The target is the mannose/fructose/sorbose-specific PTS system IIA component from Lactobacillaceae.

Target sequence: MRLILVSHGLFAKELLESAELIVGKIPGACAYGLTPEMGPADLQKKLEVELKKSSPEQEVLLALDLLGGTPSNVAVQLLSQFPQIEIVTGINLPMVIEFSNQQLLGDKLDLNQLLSMGVQGITNVKEKVAADDDEDET

Starting binder sequence: SLKKKIAKLKAALANSQTKPARLAALVKVQKKNLEEKYSDPKSAAKLKDLKDAVDYQYELSKKVTAQHIKELKKQIKKAEKKLAAQ

Folding the sequences together gives this model.
Amino acid sequence: MRLILVSHGLFAKELLESAELIVGKIPGACAYGLTPEMGPADLQKKLEVELKKSSPEQEVLLALDLLGGTPSNVAVQLLSQFPQIEIVTGINLPMVIEFSNQQLLGDKLDLNQLLSMGVQGITNVKEKVAADDDEDET
Amino acid sequence: SLKKKIAKLKAALANSQTKPARLAALVKVQKKNLEEKYSDPKSAAKLKDLKDAVDYQYELSKKVTAQHIKELKKQIKKAEKKLAAQ
């Protein structure tokens, strides 16, 4: 399985670097940012070149910052050429770490578990601390 | 086909049931790699921080996996009931 991160600006690159600080190098992972001088066609061409490097049998996850906007519209257009790619949005650090774990374990790509890690990795810390104190008092 | 759907769900369930133990082994390797990279005593706080991040993600993965197992069991039961009604 292979991870391709796409974002507005530098977010995708920095997210990948942050994940790799924790779990080490993620084989085959790459990141693309939409810069102010790039149009949709420029991004699409870069991603087409990148996707052609993968074999047809390799699972590919295209992970985006947001649903909607230029990266999302380009990703949807790429489905006509690469109908087997998987696409997710709202990418965060728990999701990238979960991808790395699935890859290293030799698992098939499990999108539902990856999305669940992303959502459940978002926590109201004050509520979390309060819940732990209540358990200790009983 | 419904039989193919059930077979895929059962394979995912079996994989999820072994995932916590397999991931625990990976976490040990990840921590060892961090210990080797940040072996300088001046890096002790950074090493602790990164090992704590690995441990937190593992604990979260155990919780998420348990919930995923429950959902897979529900989907299998529903699909088997539907197959039996054909």

Every structure and every verdict on binding here comes from prediction, and none has been measured.

Q: What happens when the binder has alanine in place of Leu26 and glutamate in place of Val64?

A: The predicted loss is large, and the starting binder remains the parent sequence. Leu26 lies against the target's Asn101, Leu104 and Leu105, and Val64 against its Ser116, Met117 and Gln120. The mutant cannot be placed reliably, so its contacts are unknown. Shrinking one hydrophobic side chain and charging another could each be costly.

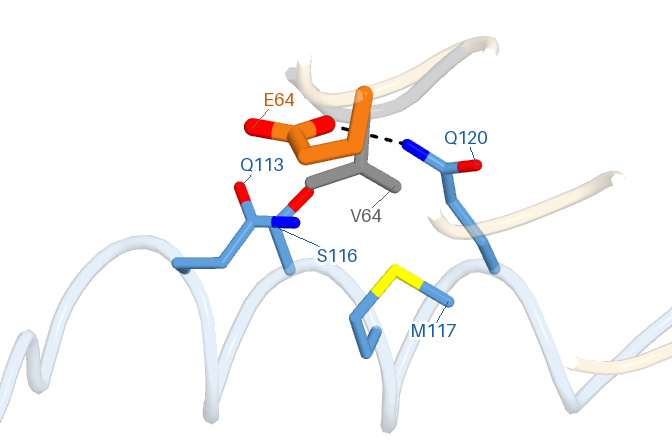
Glutamate in place of Val64 near the target's Ser116, Met117 and Gln120, with the old side chain gray, the new one orange and target residues blue. The close-ups each come from a single predicted structure, whose polar contacts are dashed; a bond that most other predictions lack is treated as absent in the text.

Q: How about arginine in place of Lys19, lysine in place of Arg22 and lysine in place of Gln67?

A: The modelled interface deteriorates, so the mutations are dropped. Arg19 forms salt bridges with the target's Glu98 and Asp107, but position 22 loses its own bridge to Asp107, and position 67 its hydrogen bond to the target's Gln120. The binder's Thr65 and His68 also lose hydrogen bonds.

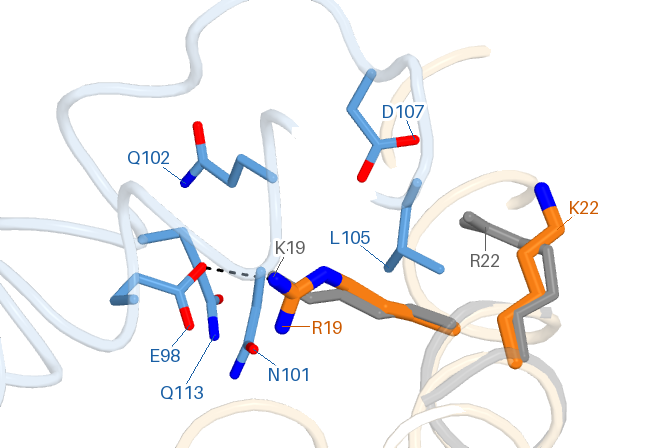
Arginine in place of Lys19 and lysine in place of Arg22, with the target's Glu98, Leu105 and Asp107.

Q: What follows from phenylalanine in place of Asn15, tyrosine in place of Lys19 and serine in place of Thr65?

A: Predicted binding holds level, and the parent sequence stays. Phe15 rests against the target's Asp107, Asp110 and Gln113, while Tyr19 replaces a salt bridge to the target's Glu98 with a hydrogen bond. Ser65 lacks threonine's hydrogen bond to Gln113. Gains and losses may cancel.

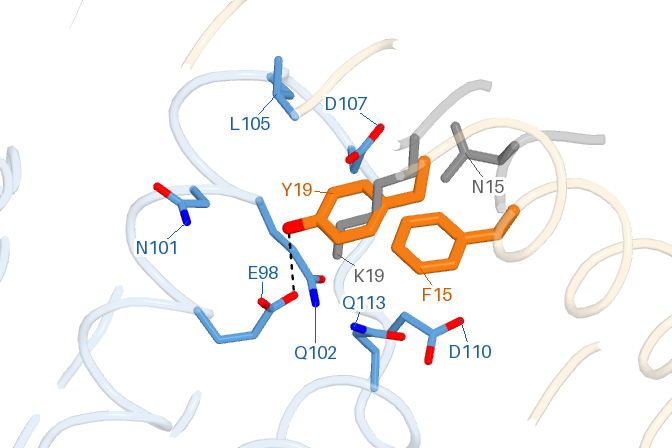
Tyrosine in place of Lys19 and phenylalanine in place of Asn15, with the target's Glu98, Asp107 and Asp110.

Q: And histidine in place of Asn15, serine in place of Thr65 and asparagine in place of His68?

A: This design is a poorer predicted binder and is set aside. His68 hydrogen-bonds to the target's Asp110 and leans on its Gln113, whereas the shorter Asn68 finds no lasting partner. The binder's Lys19 also loses its hydrogen bond to Gln113. Contacts at 15 and 65 are unchanged, making position 68 the likeliest cause.

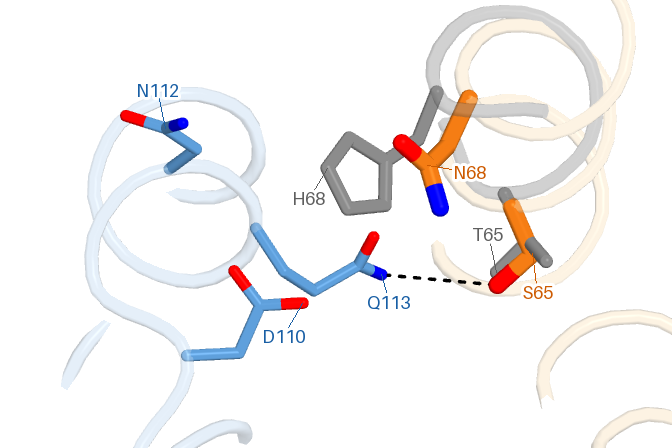
Asparagine in place of His68 and serine in place of Thr65, beside the target's Asp110 and Gln113.

Q: What of tyrosine in place of Lys19, serine in place of Val64 and lysine in place of His68?

A: The prediction hardly moves, and nothing is adopted. Tyr19 again hydrogen-bonds to the target's Glu98, and Lys68 makes a salt bridge with its Asp110. Ser64 exchanges valine's packing for hydrogen bonds to the target's Gln113 and Ser116. The new polar contacts may only repay the lost packing.

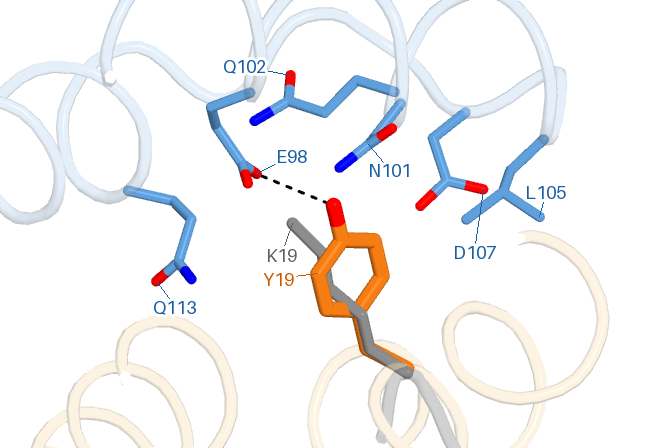
Tyrosine in place of Lys19, near the target's Glu98, Leu105 and Gln113.

Q: What does tyrosine in place of Leu50 do?

A: It brings neither predicted gain nor loss, so leucine stays. Leu50 sits against the target's Leu21, while the larger ring only grazes that residue and the neighbouring Ile22. Extra bulk need not mean closer packing.

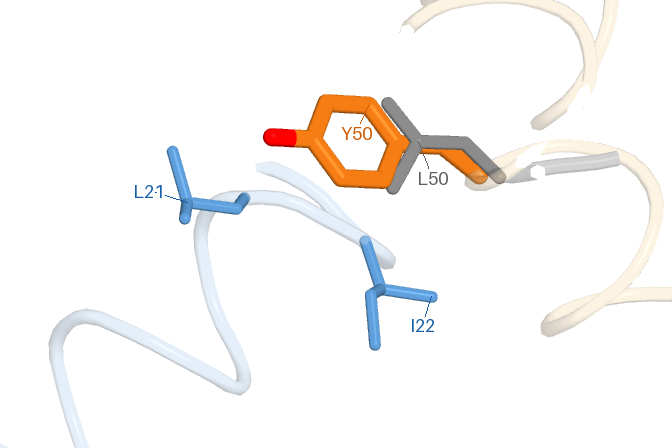
Tyrosine in place of Leu50, beside the target's Leu21 and Ile22.

Q: How does tyrosine in place of Lys19 fare alone?

A: The modelled interface improves, and this design becomes the parent sequence. Lysine offers a salt bridge to the target's Glu98 and contacts with its Leu105 and Gln113. Tyrosine gives up Gln113, but hydrogen-bonds to Glu98 and lies against the target's Glu98, Gln102 and Leu105. A broad ring with a polar tip seems to suit this mixed surface, and its companion mutations probably masked the benefit earlier.

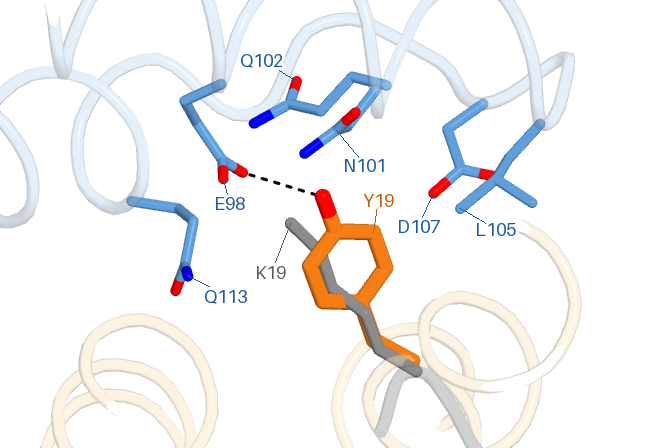
Tyrosine in place of Lys19, among the target's Glu98, Gln102 and Leu105.

Q: What comes of arginine in place of Gln30 and methionine in place of Gln57?

A: The pair gives a predicted gain, and both are carried forward. Gln30 hydrogen-bonds to the target's Asn101; the longer arginine also bonds to its Ser100 and rests on its Val23. Met57 keeps packing against the target's nonpolar Pro94 and Ile97, but forgoes glutamine's hydrogen bond to the Pro94 backbone and contact with the target's Met117. Either mutation, or both, could be responsible.

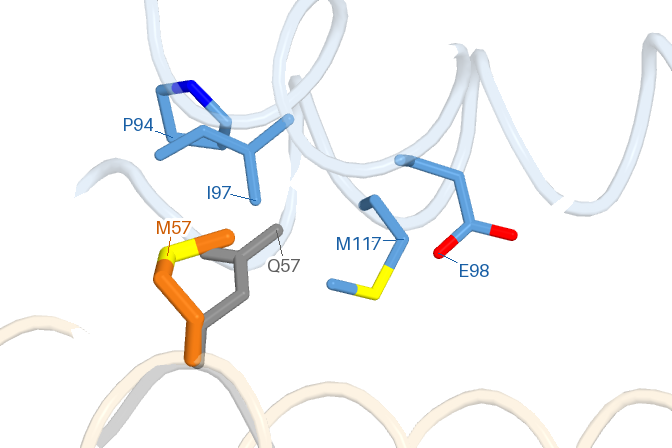
Methionine in place of Gln57, with the target's Pro94, Ile97 and Met117.

Q: Does arginine in place of His68 matter?

A: Predicted binding is about the same, and histidine is retained. The hydrogen bond to the target's Asp110 becomes a salt bridge, with added packing on its Asn112. A charged pair may offer little extra where water competes for both partners.

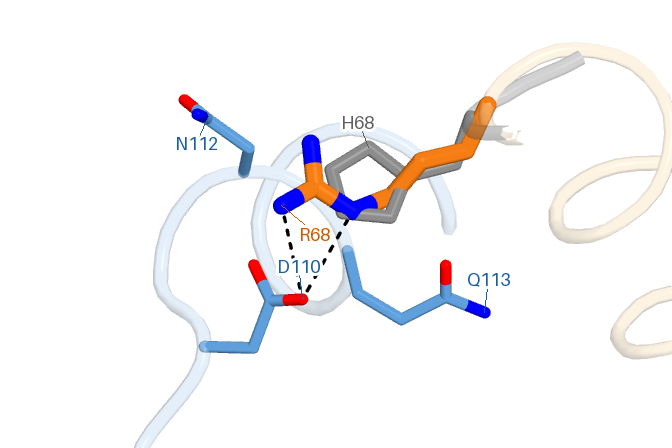
Arginine in place of His68, near the target's Asp110 and Asn112.

Q: What about serine in place of Arg30 with isoleucine in place of His68?

A: The modelled interface deteriorates sharply, and neither is kept. Ser30 loses arginine's hold on the target's Val23, Ser100 and Asn101, presumably for lack of reach. Ile68 touches the target's Gln113, but its side chain cannot hydrogen-bond to the target's Asp110. Both binder helices thus lose polar contacts at once.

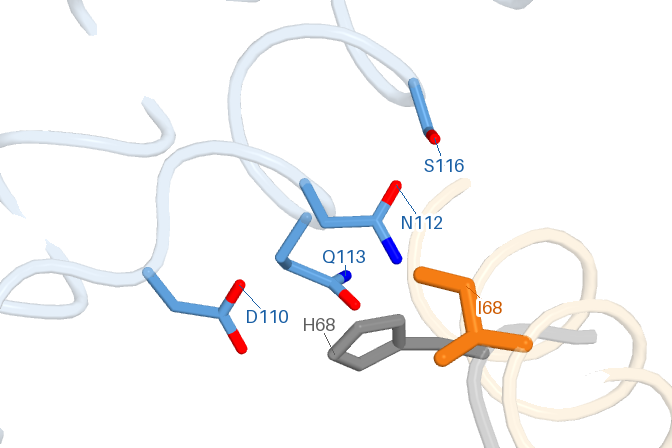
Isoleucine in place of His68, with the target's Asp110 and Gln113.

Q: And phenylalanine in place of Tyr58?

A: The prediction is essentially unchanged, so tyrosine remains. Neither ring makes sustained contact with the target, which probably explains why the hydroxyl is dispensable.

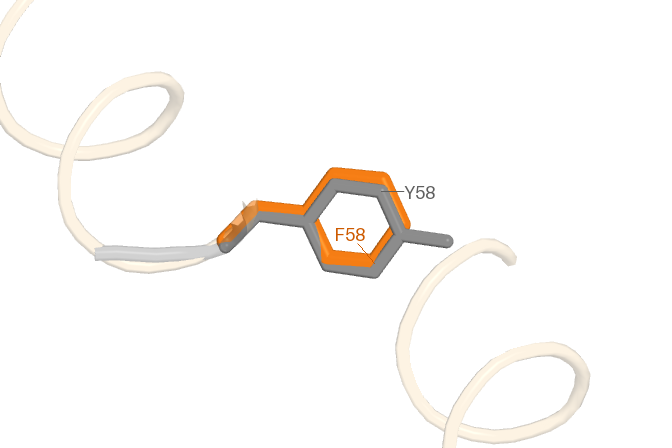
Phenylalanine in place of Tyr58, with no target residue near enough to draw.

Q: What results from valine in place of Leu26, glycine in place of Ala53 and phenylalanine in place of Val64?

A: This design is a far poorer predicted binder and is discarded. In the parent sequence, Leu26 meets the target's Leu104 and Leu105, Ala53 its Ile22, and Val64 the patch around its Met117. No dependable arrangement emerges for the mutant. Valine may fall short, glycine may loosen the helix, or phenylalanine may crowd its site.

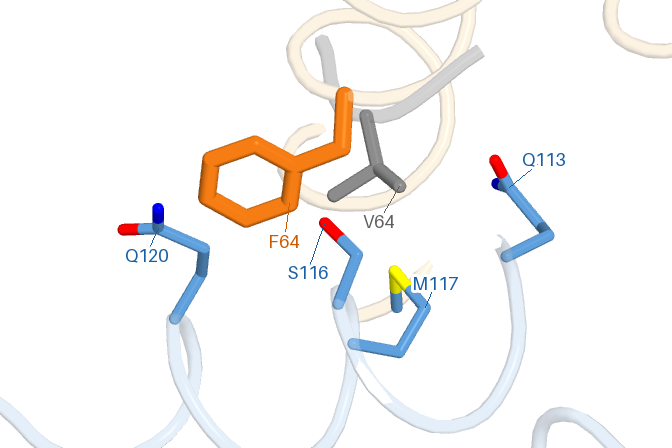
Phenylalanine in place of Val64, with the target's Ser116, Met117 and Gln120.

Q: How do leucine in place of Arg30 and alanine in place of Gln67 fare?

A: They bring a predicted loss and are left behind. Leu30 preserves contact with the target's Val23 but cannot hydrogen-bond to its Ser100 or Asn101. Ala67 likewise gives up the bond to the target's Gln120, so the cost could lie at either position.

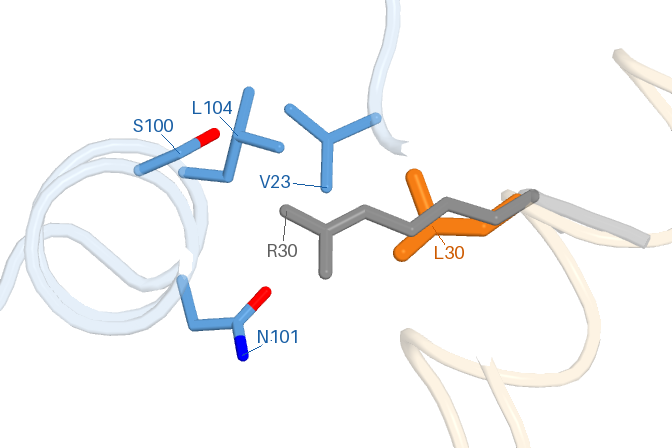
Leucine in place of Arg30, near the target's Val23, Ser100 and Asn101.

Q: What happens with glutamine in place of Asn15, alanine in place of Ser39 and isoleucine in place of Val54?

A: The result is a better predicted binder, and all three enter the parent sequence. Asn15 hydrogen-bonds to the target's Asp107; glutamine, one carbon longer, lies along that residue and bonds to the backbone of the target's Lys108. Position 39, in a loop, has no stable target contact either way. Ile54, like valine, only brushes the target's Ile22, though the binder's Leu50 now packs there. Gln15 is a plausible contributor, but is not tested alone.

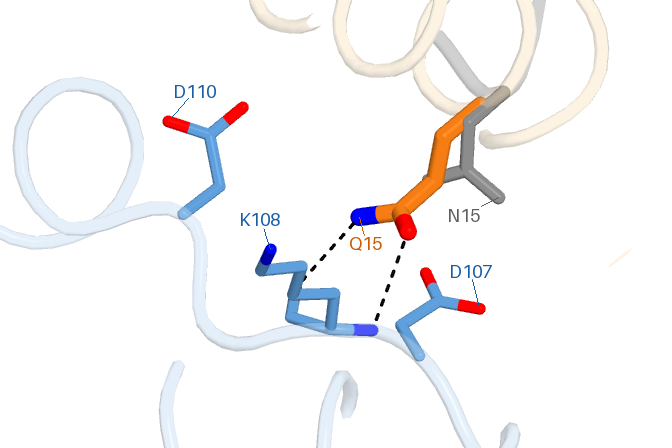
Glutamine in place of Asn15, beside the target's Asp107 and Lys108.

Q: What is the effect of tyrosine in place of Arg30?

A: The modelled interface deteriorates, so arginine stays. Tyrosine keeps the contact with the target's Val23 and the hydrogen bond to its Asn101, and adds packing on its Leu104, but misses its Ser100. Of the residues tried here, only arginine bonds to Ser100 or carries a charge, and either feature may matter.

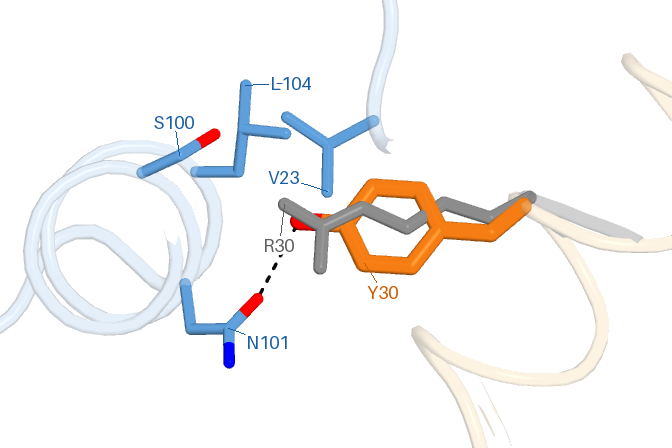
Tyrosine in place of Arg30, among the target's Val23, Ser100, Asn101 and Leu104.

Q: What about lysine in place of Ala53?

A: Predicted binding stays level, and alanine is kept. Both residues rest on the target's Ile22, although with lysine the binder's Leu50 loses contact with the target's Leu21. There appears to be room for a longer side chain, but no reward.

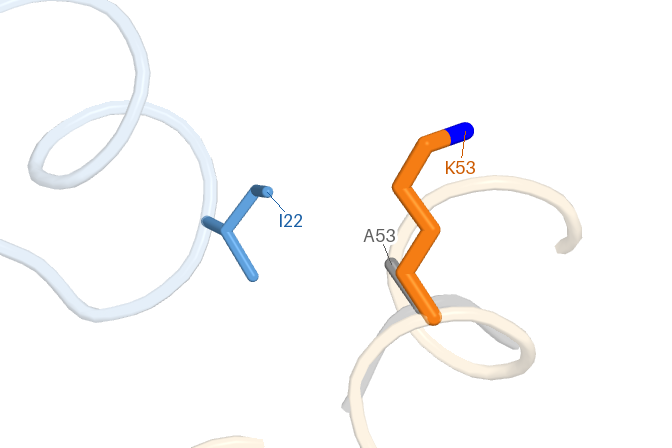
Lysine in place of Ala53, next to the target's Ile22.

Q: What comes of lysine in place of Gln15, lysine in place of Arg22 and arginine in place of His68?

A: A predicted loss follows, and the parent sequence stands. Lys15 reproduces glutamine's contacts, and Arg68, neutral in effect earlier, again pairs with the target's Asp110. Lys22 still touches the target's Leu105 but loses the salt bridge to its Asp107. That makes position 22 the leading suspect, since both designs with Lys22 lack this bridge.

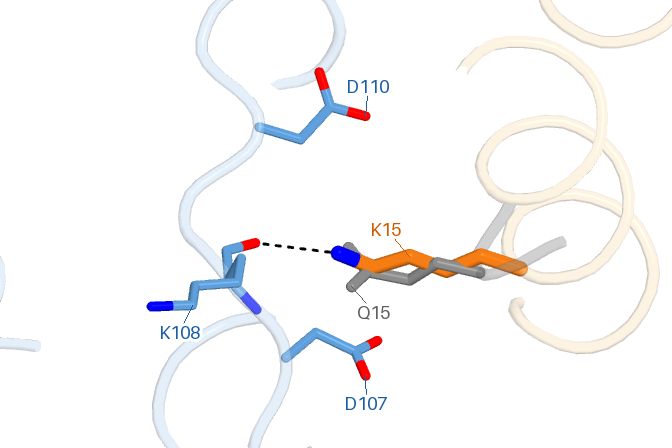
Lysine in place of Gln15, with the target's Asp107 and Lys108.

Q: And isoleucine in place of Leu26 with tyrosine in place of Ser61?

A: The modelled interface deteriorates badly, and both are dropped. Ile26 retains leucine's partners, the target's Leu104 and Leu105. Ser61 touches the target's Met117, whereas Tyr61 also extends to its Glu98. The binder's Tyr19 leaves Glu98 for the target's Asp107, and Gln15 loses its bond to the target's backbone. The added ring may be displacing Tyr19, though isoleucine could share the blame.

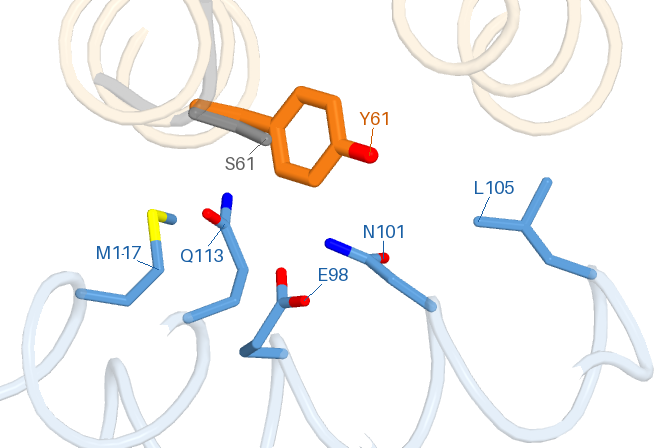
Tyrosine in place of Ser61, near the target's Glu98 and Met117.

Q: What do alanine in place of Gln15 and serine in place of Thr65 do?

A: They make a poorer predicted binder and are not adopted. Ala15 loses glutamine's contacts with the target's Asp107 and Lys108, and the binder's Tyr19 no longer packs against the target's Glu98. Ser65 preserves the hydrogen bond to the target's Gln113. The contacts point toward position 15, although no design containing Ser65 gives a predicted gain.

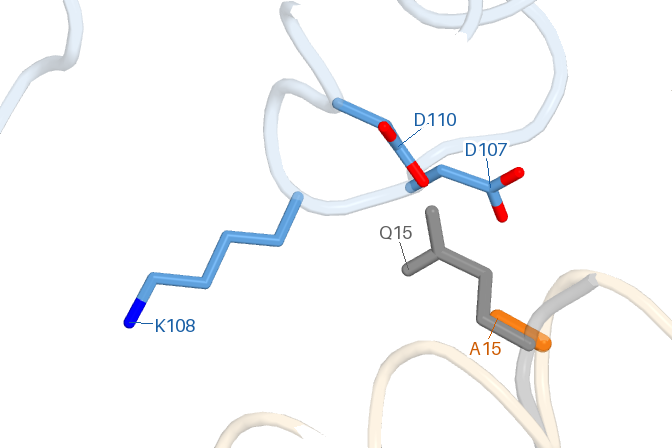
Alanine in place of Gln15, beside the target's Asp107 and Lys108.

The best design overall, a far better predicted binder than the start, carries the new residues Gln15, Tyr19, Arg30, Ala39, Ile54 and Met57, and its interface is modelled with confidence.

Final binder sequence: SLKKKIAKLKAALAQSQTYPARLAALVKVRKKNLEEKYADPKSAAKLKDLKDAIDYMYELSKKVTAQHIKELKKQIKKAEKKLAAQ

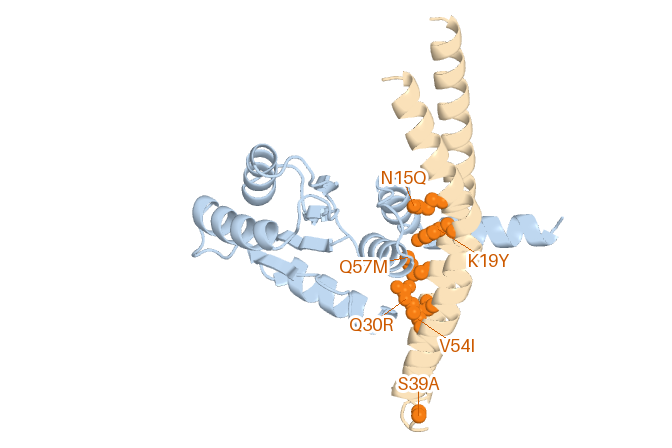
The whole final complex, with the target pale blue, the binder pale orange and side chains that differ from the start as orange spheres.

Q: What does this target want from a binder?

A: On the binder's first helix, the predictions favor long side chains that combine packing with polar bonds. Tyr19, against the target's Glu98, Gln102 and Leu105, is the one mutation that gives a predicted gain alone. Arg30 spans the target's Val23, Ser100 and Asn101, Arg22 pairs with its Asp107, and Gln15 reaches its Lys108 backbone. Between them, the binder's Leu26 covers the target's Leu104 and Leu105.

On the second helix, the favored design sets nonpolar Leu50, Ala53 and Met57 against the target's Leu21, Ile22, Pro94 and Ile97, and compact Ser61 and Val64 against its Met117. The binder's Thr65, Gln67 and His68 hydrogen-bond to the target's Gln113, Gln120 and Asp110, respectively, with arginine also tolerated at 68.

The predictions argue against replacing Arg30. With less certainty, because the mutations come in groups, they also disfavor alanine at 15, lysine at 22, changes to Leu26 or Gln67, glycine at 53, a large ring at 61 or 64, glutamate at 64, and side chains at 68 that do not bond to the target's Asp110.